User: A glutamate on a loop of my target, a DUF3892 domain-containing protein from Methanobacterium, sits among several heavy-chain side chains of an antibody Fv. What does the interface look like?

Target: MSKWADYCISAVRYNNTGNHIEKVQVCEDYGKTLGNFEEWLRSNVISSLDNNKTFVTILMNEGGSCSRGVDVHGVNVNGKKYIRTDEDQTTQDNLGDLPRF

Starting Fv: VH: EVQLVQSGAEVKKPGSSVKVSCKASGYIFKSLTISWVRQAPGQGLEWMGEITPIYGKTYYAQKFQGRVTITADESTSTAYMELSSLRSEDTAVYYCARAFPGYPSAIAYWGQGTLVTVSS VL: NFMLTQPHSVSESPGKTVTISCTRSSGDIYIFPVQWYQQRPGSAPTTVIYRNNERPSGVPDRFSGSIDSSSNSASLTISGLKTEDEADYYCQSRDNSFDSLVFGGGTKLTVL

Predicted structure:
């Protein structure tokens, strides 16, 4: 398989109100293989996005393999940056439907 | 073929606990989310909580926080739901349910259900 | 927290079309996809629609789902009604505030 992005996100933990991410599970995408998953803080994701690193979500299949999800990017709303998989201008993070950890 | 097989019906006294098992087969257990959903007689579906076994952290509906414990044993591909301090209103059928791959908010497979009756 | 509100019951004749509504009380319906489950008496639920309008394998194409942002609601439409469609139907979505799943109250479909 070809490389999907610099990093893959497999799971998300939101804050208590659900409006922004606290942590994510992230691995490096080596193309043919994925690296080990690590917990990243929201700030690590934002910093990497600001340094032009690319992120996708990944989906776990029934057989234990992974599939490419959707692109992840930053969206600026009212002077604040949010982590999104869509282009909506709401004031919240949203990575779509990922497992919670 | 994907199967979720639950433990048998139970009759419990008020104040006791019940632990329902859900044996999964036909897929790689650790990566897919399992929810527990109950249904009291003549009533609707009620989500109790979820676990994705590889991560181990559980999420519970506020109504059950402090009384419910959801666990998963990867070595046996079995999820568990334990409900403590049982009351008569906890009489219900308890379902385990597995999400679609990639869509943890959507249930693809349901266990057969386990009737738990709480009576004196 | 939000609620998903469904009519208590609907009825329609065999061969006709019925639509069951599911209105979300707060937050936008389109942000988290809506699922629909069918439950026949004495049986576990089965999934008939997920991700707003997708059918799992084996679900007939006479079952369809849609969302309407202006009314903040989802709909399950069953065309060509058969007596076997008589069941309870539940909508469901995710509540990101408490990271939980929320079911609607259920709709009893009677096929007369």
């Amino acid at each position: 398989m070809s490389k999907w992005a610099d990093y893959c996100i497999s799971a998300v933990r939101y804050n208590n109100t659900g409006n922004h991410i606290e942590k994510v599970q992230v691995c490096e995408d080596y193309g043919k293989t994925l690296g080990n998953f690590e917990e990243w803080l929201r700030s690590n994701v934002i910093s990497s996005l600001d340094n032009n690193k690319t992120f996708v979500t990944i989906l776990m299949n029934e057989g234990g393999s992974c599939s490419r999800g959707v692109d992840v990017h930053g969206v600026n709303v009212n002077g604040k940056k949010y982590i999104r998989t869509d282009e909506d201008q709401t004031t919240q993070d949203n990575l779509g439907d990922l497992p919670r950890f | 073929e994907v199967q979720l097989v639950q433990s048998g019906a139970e009759v419990k006294k008020p104040g006791s606990s019940v632990k329902v098992s859900c044996k999964a087969s036909g897929y790689i257990f650790k990566s897919l989310t399992i929810s527990w959903v109950r249904q009291a007689p003549g009533q609707g579906l009620e989500w109790m909580g979820e676990i994705t076994p590889i991560y181990g952290k559980t999420y519970y509906a506020q109504k059950f926080q402090g009384r419910v414990t959801i666990t998963a044993d990867e070595s046996t591909s079995t999820a568990y739901m334990e409900l403590s301090s049982l009351r008569s209103e906890d009489t219900a059928v308890y379902y385990c349910a597995r999400a679609f791959p990639g869509y943890p908010s959507a249930i693809a497979y349901w266990g057969q259900g386990t009737l738990v009756t709480v009576s004196s | 927290n939000f609620m998903l509100t469904q009519p208590h019951s609907v009825s329609e004749s065999p061969g006709k079309t019925v639509t069951i509504s599911c209105t979300r009380s707060s937050g936008d319906i389109y942000i988290f996809p809506v699922q629909w489950y069918q439950q026949r008496p004495g049986s576990a639920p089965t999934t008939v629609i997920y991700r707003n309008n997708e059918r799992p394998s084996g679900v007939p194409d006479r079952f369809s789902g849609s969302i309407d942002s202006s009314s903040n609601s989802a709909s399950l439409t069953i065309s060509g009604l058969k007596t076997e469609d008589e069941a309870d139907y539940y909508c469901q979505s995710r509540d990101n505030s408490f990271d939980s799943l929320v079911f609607g109250g259920g709709t009893k479909l009677t096929v007369l």

Reply: Every structure and binding change here is computed from a model of the interface, not measured. Numbering runs sequentially along each chain and follows no antibody scheme.

That glutamate is target E62. It forms a salt bridge with heavy-chain R98 and lies against heavy-chain Y27, L32 and P101. Elsewhere, the target's tail, D97 to F101, meets CDR-H2, CDR-H3 and CDR-L3. Each trial modifies the running best, initially this Fv, and is compared with it.

User: What does heavy-chain L32I do?

Reply: This CDR-H1 leucine rests against target E62. The variant is predicted to bind worse. No reliable pose emerges, though branching nearer the backbone may fit this spot less well.

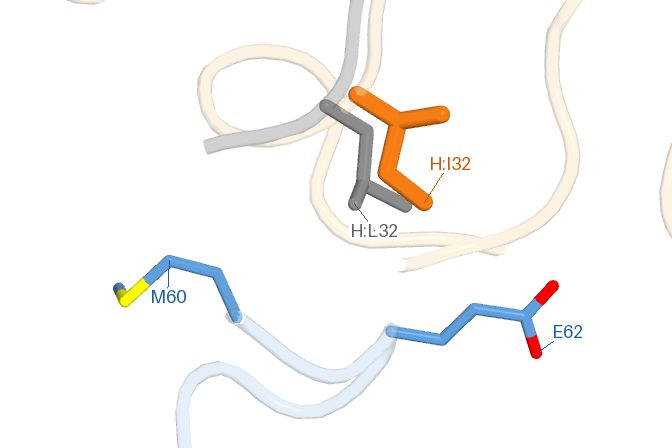
Heavy-chain L32I beside target M60 and E62, with the old side chain gray, the new one orange and target residues blue. These views use one predicted model apiece and draw its polar contacts as dashes; the text goes by what most predictions agree on, which may be fewer bonds.

User: What about heavy-chain Y27F and Y55R with light-chain S97I?

Reply: Heavy-chain Y27 touches target E62, while heavy-chain Y55, in CDR-H2, hydrogen bonds to target S10 and lies against A11, Q25 and F101. Light-chain S97 grazes target N16 to G18. The predicted effect is strongly negative, and the binding geometry is uncertain. Losing the well-packed CDR-H2 ring is a plausible cause, but the substitutions cannot be separated.

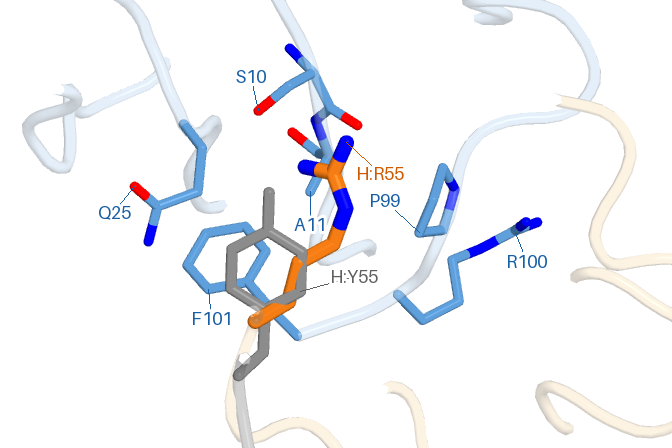
Heavy-chain Y55R, overlaid on the earlier pose, with target S10, A11, Q25 and F101.

User: And heavy-chain I28S, Y55E and G102M?

Reply: The isoleucine makes a backbone hydrogen bond with target E62 and touches G63 and G64. The tyrosine spans target S10 and F101, and the CDR-H3 glycine skims target L59, M60 and D97. This combination is computed to be highly unfavorable. Without a dependable structure, lost packing and crowding at the former glycine are only possibilities.

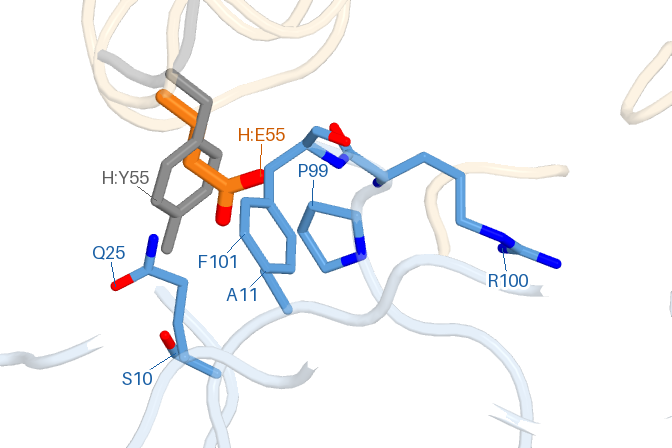
Heavy-chain Y55E, overlaid on the earlier pose, with target S10, A11, Q25 and F101.

User: How does heavy-chain P104G fare with light-chain D99N?

Reply: The CDR-H3 proline lies along target D97, L98 and P99, and the CDR-L3 aspartate forms a salt bridge with target R100. The pair is expected to reduce affinity. New contacts are unclear, but neutralizing the arginine's partner may contribute.

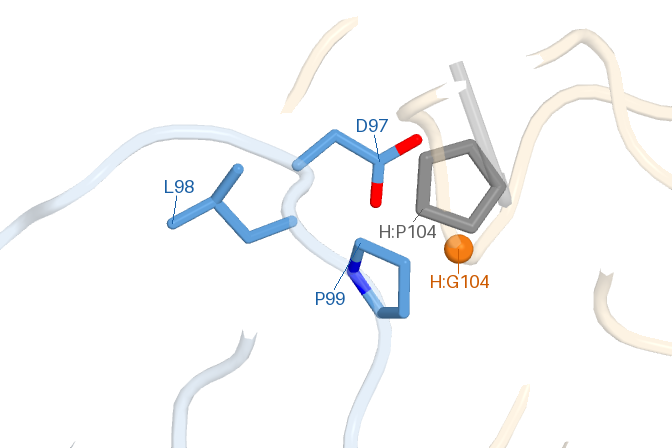
Heavy-chain P104G beside target D97, L98 and P99.

User: Suppose heavy-chain P104G comes with light-chain S97R instead?

Reply: The proline covers that same stretch, while the serine sits at the edge of target N16 to G18. This variant is predicted to bind far worse. It cannot be placed reliably, so contacts offer no explanation, and neither substitution can be blamed alone.

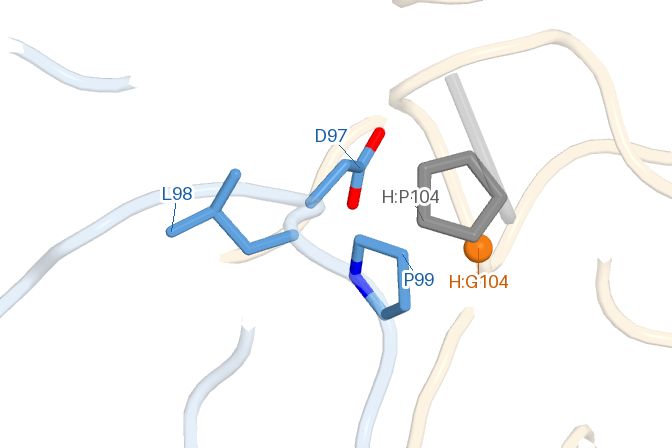
Heavy-chain P104G with target D97 to P99.

User: What happens with heavy-chain Y27K, L32Y and P104E?

Reply: The tyrosine and leucine flank target E62, and the proline meets target D97 to P99. The set is predicted to be strongly deleterious, with no trustworthy pose. It may disturb the packing around target E62, and the new glutamate could repel target D97.

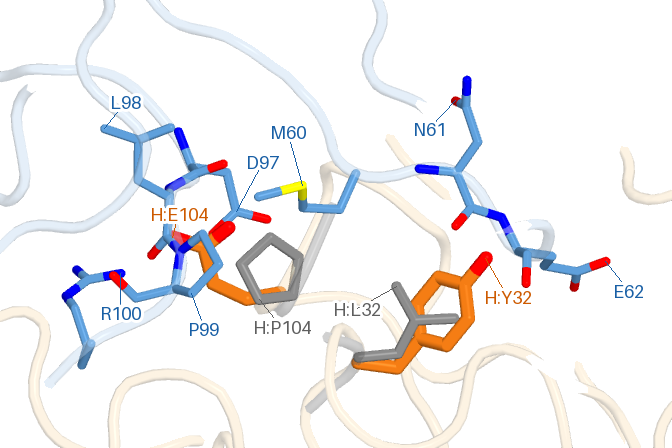
Heavy-chain P104E and L32Y, overlaid on the earlier pose, with target M60 to E62 and D97 to R100.

User: How about heavy-chain K57W and S105H?

Reply: The CDR-H2 lysine touches target F101 and sits near the like-charged target R13. The CDR-H3 serine hydrogen bonds to target D97 through both backbone and side chain. Together the substitutions are expected to reduce affinity sharply. The arrangement is unresolved, but either bulky ring might be hard to accommodate.

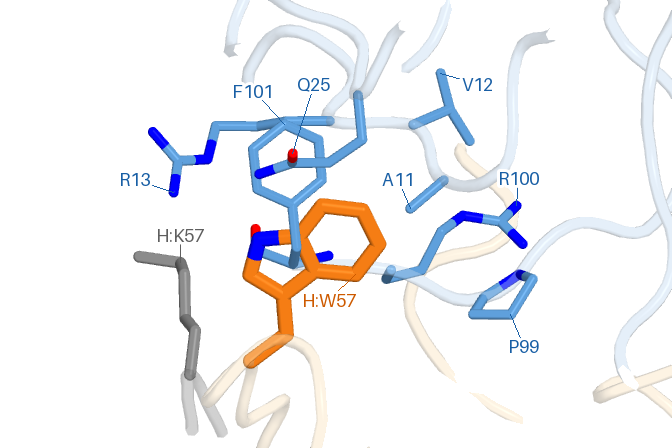
Heavy-chain K57W, overlaid on the earlier pose, with target R13, Q25 and F101.

User: What of heavy-chain Y103D with light-chain Y30N and N96D?

Reply: Heavy-chain Y103 brushes target L59 and D97, and light-chain Y30 just reaches target D88. Light-chain N96 rests on target Y14 and hydrogen bonds to R100 and the G18 backbone. The predicted effect is negative and large. No clear pose results, though added negative charge near the target's aspartates could be costly.

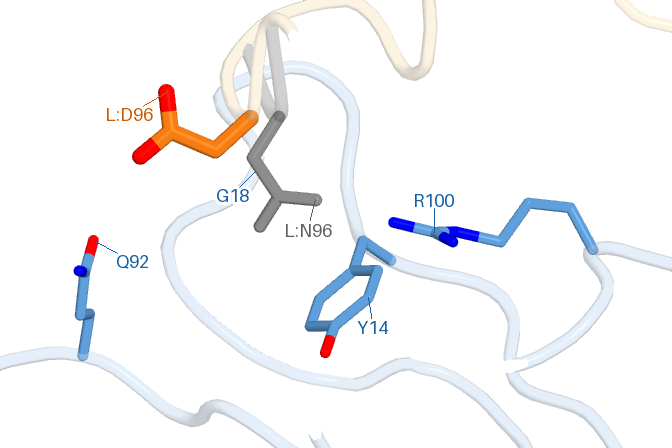
Light-chain N96D, overlaid on the earlier pose, with target Y14, G18, Q92 and R100.

User: And heavy-chain T33F with Y55F?

Reply: The threonine lightly touches target P99, and the tyrosine hydrogen bonds to target S10. The pair is computed to be very unfavorable, and its contacts are uncertain. Phenylalanine lacks the hydroxyl for that bond, but a ring replacing the threonine could also crowd the target's tail.

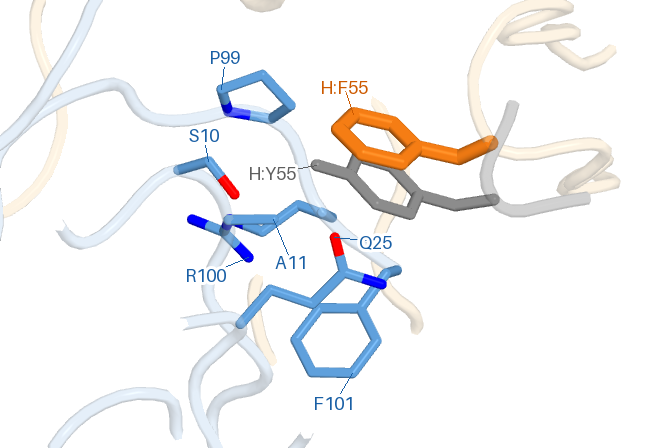
Heavy-chain Y55F among target S10, A11, Q25 and F101.

User: What does heavy-chain T52V do alone?

Reply: This CDR-H2 threonine makes only glancing contact with target P99 and R100. With valine, the Fv is predicted to bind much worse and has no reliable placement. Valine is similar in shape but has a methyl in place of the hydroxyl, which suggests that the hydroxyl matters, either to the loop's structure or to the target contact.

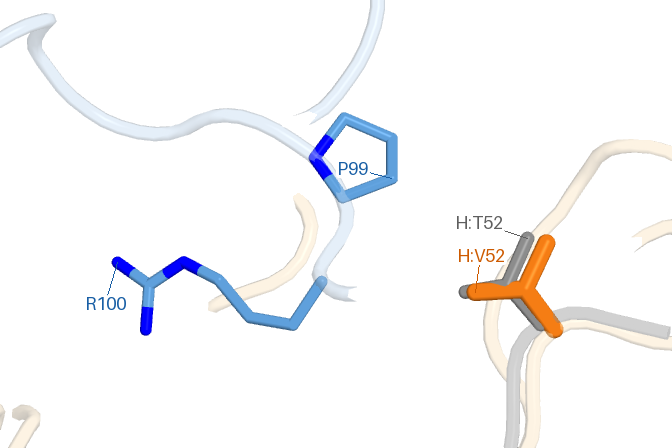
Heavy-chain T52V beside target P99 and R100.

User: What about heavy-chain S31Y with light-chain S97R?

Reply: The heavy-chain serine touches target M60, and the light-chain serine skirts target N16 to G18. The pair is predicted to be about neutral, so the starting Fv remains the running best. The tyrosine meets target M60 and G64 and the arginine meets target T17, while light-chain D99 loses its packing against target R100. These gains and losses may cancel.

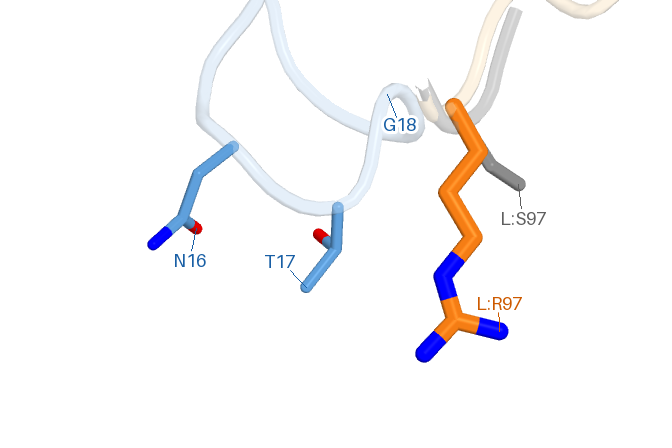
Light-chain S97R beside target N16, T17 and G18.

User: How does heavy-chain P101Y fare?

Reply: This CDR-H3 proline borders target E62. Its replacement is predicted to be highly deleterious. There is no dependable pose to inspect, but tyrosine is much larger and releases proline's backbone constraint, so it may distort the fit around the glutamate.

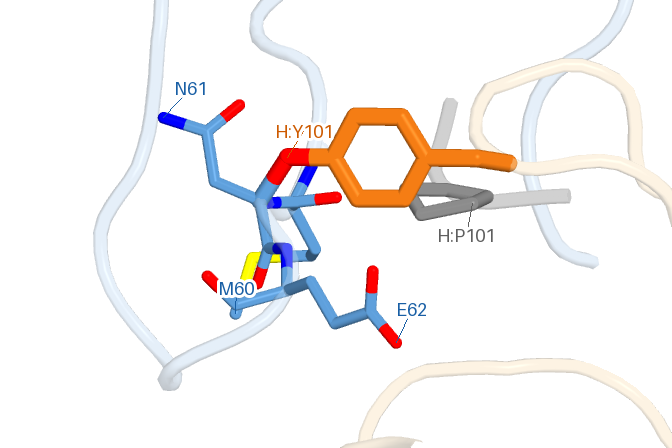
Heavy-chain P101Y beside target M60, N61 and E62.

User: And heavy-chain R98N with light-chain F32Y?

Reply: The arginine supplies the salt bridge to target E62, whereas the CDR-L1 phenylalanine only grazes target R100. This trial is expected to reduce affinity greatly, and leaves the geometry unsettled. A short, neutral asparagine cannot replace the charge pair, making it the likelier cause, although it is not tested alone.

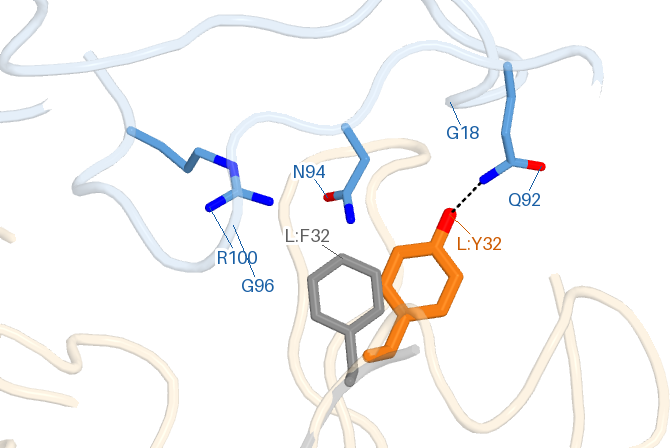
Light-chain F32Y near target Q92, G96 and R100.

User: What does heavy-chain K57V do?

Reply: The lysine lies on target F101, with its charge near target R13. Valine is predicted to bind about equally well and is not carried forward. It keeps the target F101 contact, suggesting that the positive charge is dispensable but that removing it is not enough for a gain.

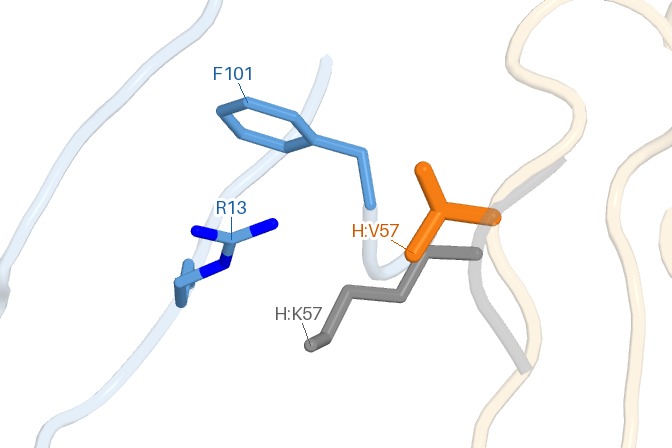
Heavy-chain K57V with target R13 and F101.

User: What about heavy-chain S31W?

Reply: This CDR-H1 serine contacts target M60. Tryptophan is predicted to bind better, and the variant becomes the running best. The indole also lies against target M60, and its broad face probably suits the flexible, nonpolar methionine better than a small hydroxyl does.

Distant contacts shift too, so the benefit may not be wholly local. Light-chain F98 gains packing with target Y14 and G18 and a backbone hydrogen bond to target R100. That arginine loses its packing with light-chain R94 and its hydrogen bond with light-chain N96, and the charge of heavy-chain K57 is no longer close to target R13.

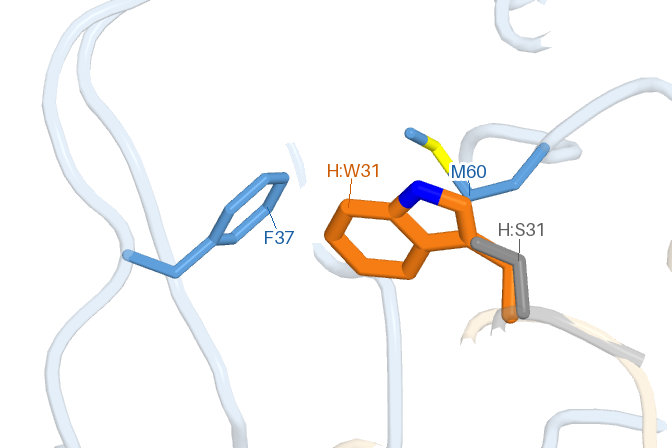
Heavy-chain S31W with target F37 and M60.

User: And light-chain F32N?

Reply: In the running best, this phenylalanine has no consistent target contact. The substitution is predicted to be roughly neutral and is not kept. Asparagine makes no lasting contact either. Light-chain R94 gains a salt bridge with target D97 and heavy-chain K57 approaches target R13, while light-chain S97 and F98 lose packing around target Y14, T17 and G18. The position itself seems peripheral.

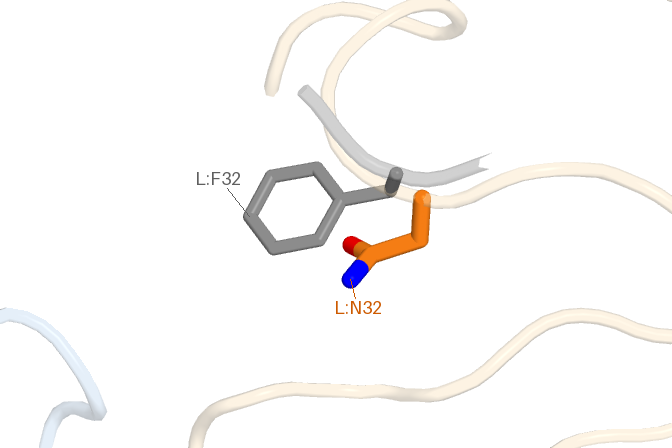
Light-chain F32N, with no target residue close enough to draw.

User: What happens with heavy-chain P104G and light-chain Y30L?

Reply: The proline rests along target D97 to P99, and the tyrosine brushes target D88 and T90. The predicted effect is positive, and both substitutions join the running best. Glycine trades the proline's packing for backbone hydrogen bonds with target D97, while leucine makes no steady contact. Heavy-chain K57, Y59 and Y103 gain packing against target R13, F101 and D97 respectively, and light-chain F98 loses its recently gained contacts.

Glycine offers flexibility and a backbone NH that proline lacks, which may suit the aspartate. However, both earlier pairs containing it are predicted to bind worse, so context appears to matter and neither substitution earns sole credit.

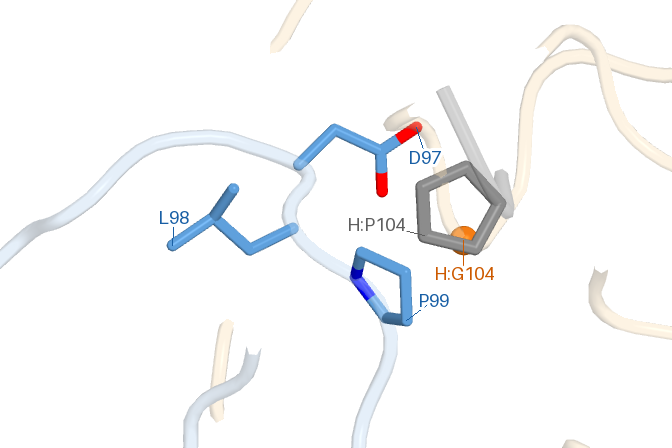
Heavy-chain P104G alongside target D97, L98 and P99.

User: How about heavy-chain K57S with light-chain L30R and F32N?

Reply: The lysine now touches target R13 and F101, the leucine has no stable contact, and the phenylalanine skims target Q92. The combination is computed to be favorable and becomes the running best. Serine keeps the target F101 contact, arginine finds no steady partner, and asparagine grazes target G96 and R100. Heavy-chain Y103 gains packing with target L59, and light-chain S97 hydrogen bonds to the target N16 backbone. Heavy-chain G104 and S105 lose hydrogen bonds to target D97.

A small neutral residue may sit more easily beside target R13, but valine there is predicted to be neutral, so the contacts do not clearly explain the gain.

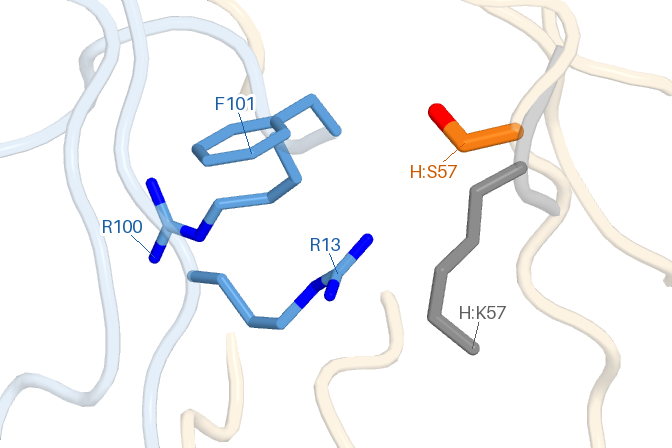
Heavy-chain K57S with target R13, R100 and F101.

User: Which design is best overall?

Reply: It carries heavy-chain S31W, K57S and P104G with light-chain Y30R and F32N. It is predicted to bind far better than the start, with moderate confidence in the modelled interface.

Its sequence is: VH: EVQLVQSGAEVKKPGSSVKVSCKASGYIFKWLTISWVRQAPGQGLEWMGEITPIYGSTYYAQKFQGRVTITADESTSTAYMELSSLRSEDTAVYYCARAFPGYGSAIAYWGQGTLVTVSS VL: NFMLTQPHSVSESPGKTVTISCTRSSGDIRINPVQWYQQRPGSAPTTVIYRNNERPSGVPDRFSGSIDSSSNSASLTISGLKTEDEADYYCQSRDNSFDSLVFGGGTKLTVL

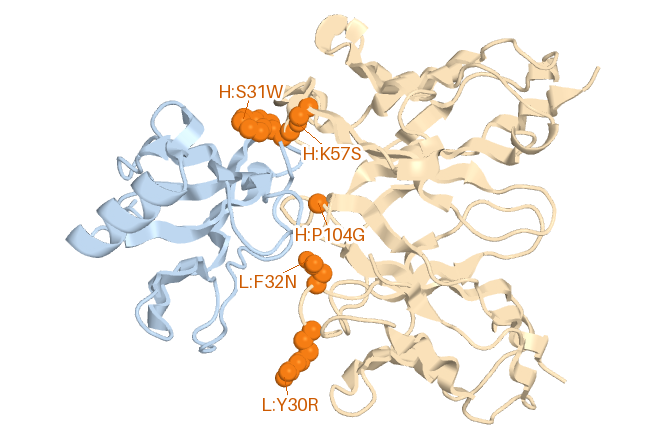
The whole final complex, with the target pale blue, the binder pale orange and side chains that differ from the start as orange spheres.

User: What does this target want from a binder?

Reply: The predictions favor enclosing target E62 with a positive partner, heavy-chain R98, and close packing from heavy-chain Y27, L32 and P101. Nearby, they favor tryptophan at heavy-chain position 31, which covers target F37 and M60 in the final model. It is the only substitution predicted to be beneficial in isolation.

Around the target's tail, they favor rings and hydroxyls. Heavy-chain Y55 and Y59 lie against target F101, the former also bonding to target S10, and heavy-chain T52 hydrogen bonds to the target R100 backbone. Light-chain D99 and N96 give that arginine an acidic and a polar partner. A small neutral residue suffices at heavy-chain position 57, and heavy-chain G104 can meet target D97 backbone to backbone in a suitable context.

The predictions argue against valine at heavy-chain position 52, isoleucine at 32 and tyrosine at 101. More tentatively, since the evidence comes from combined substitutions, they disfavor replacing heavy-chain Y55, removing the salt bridges to target E62 and R100, or placing acidic side chains near target D97.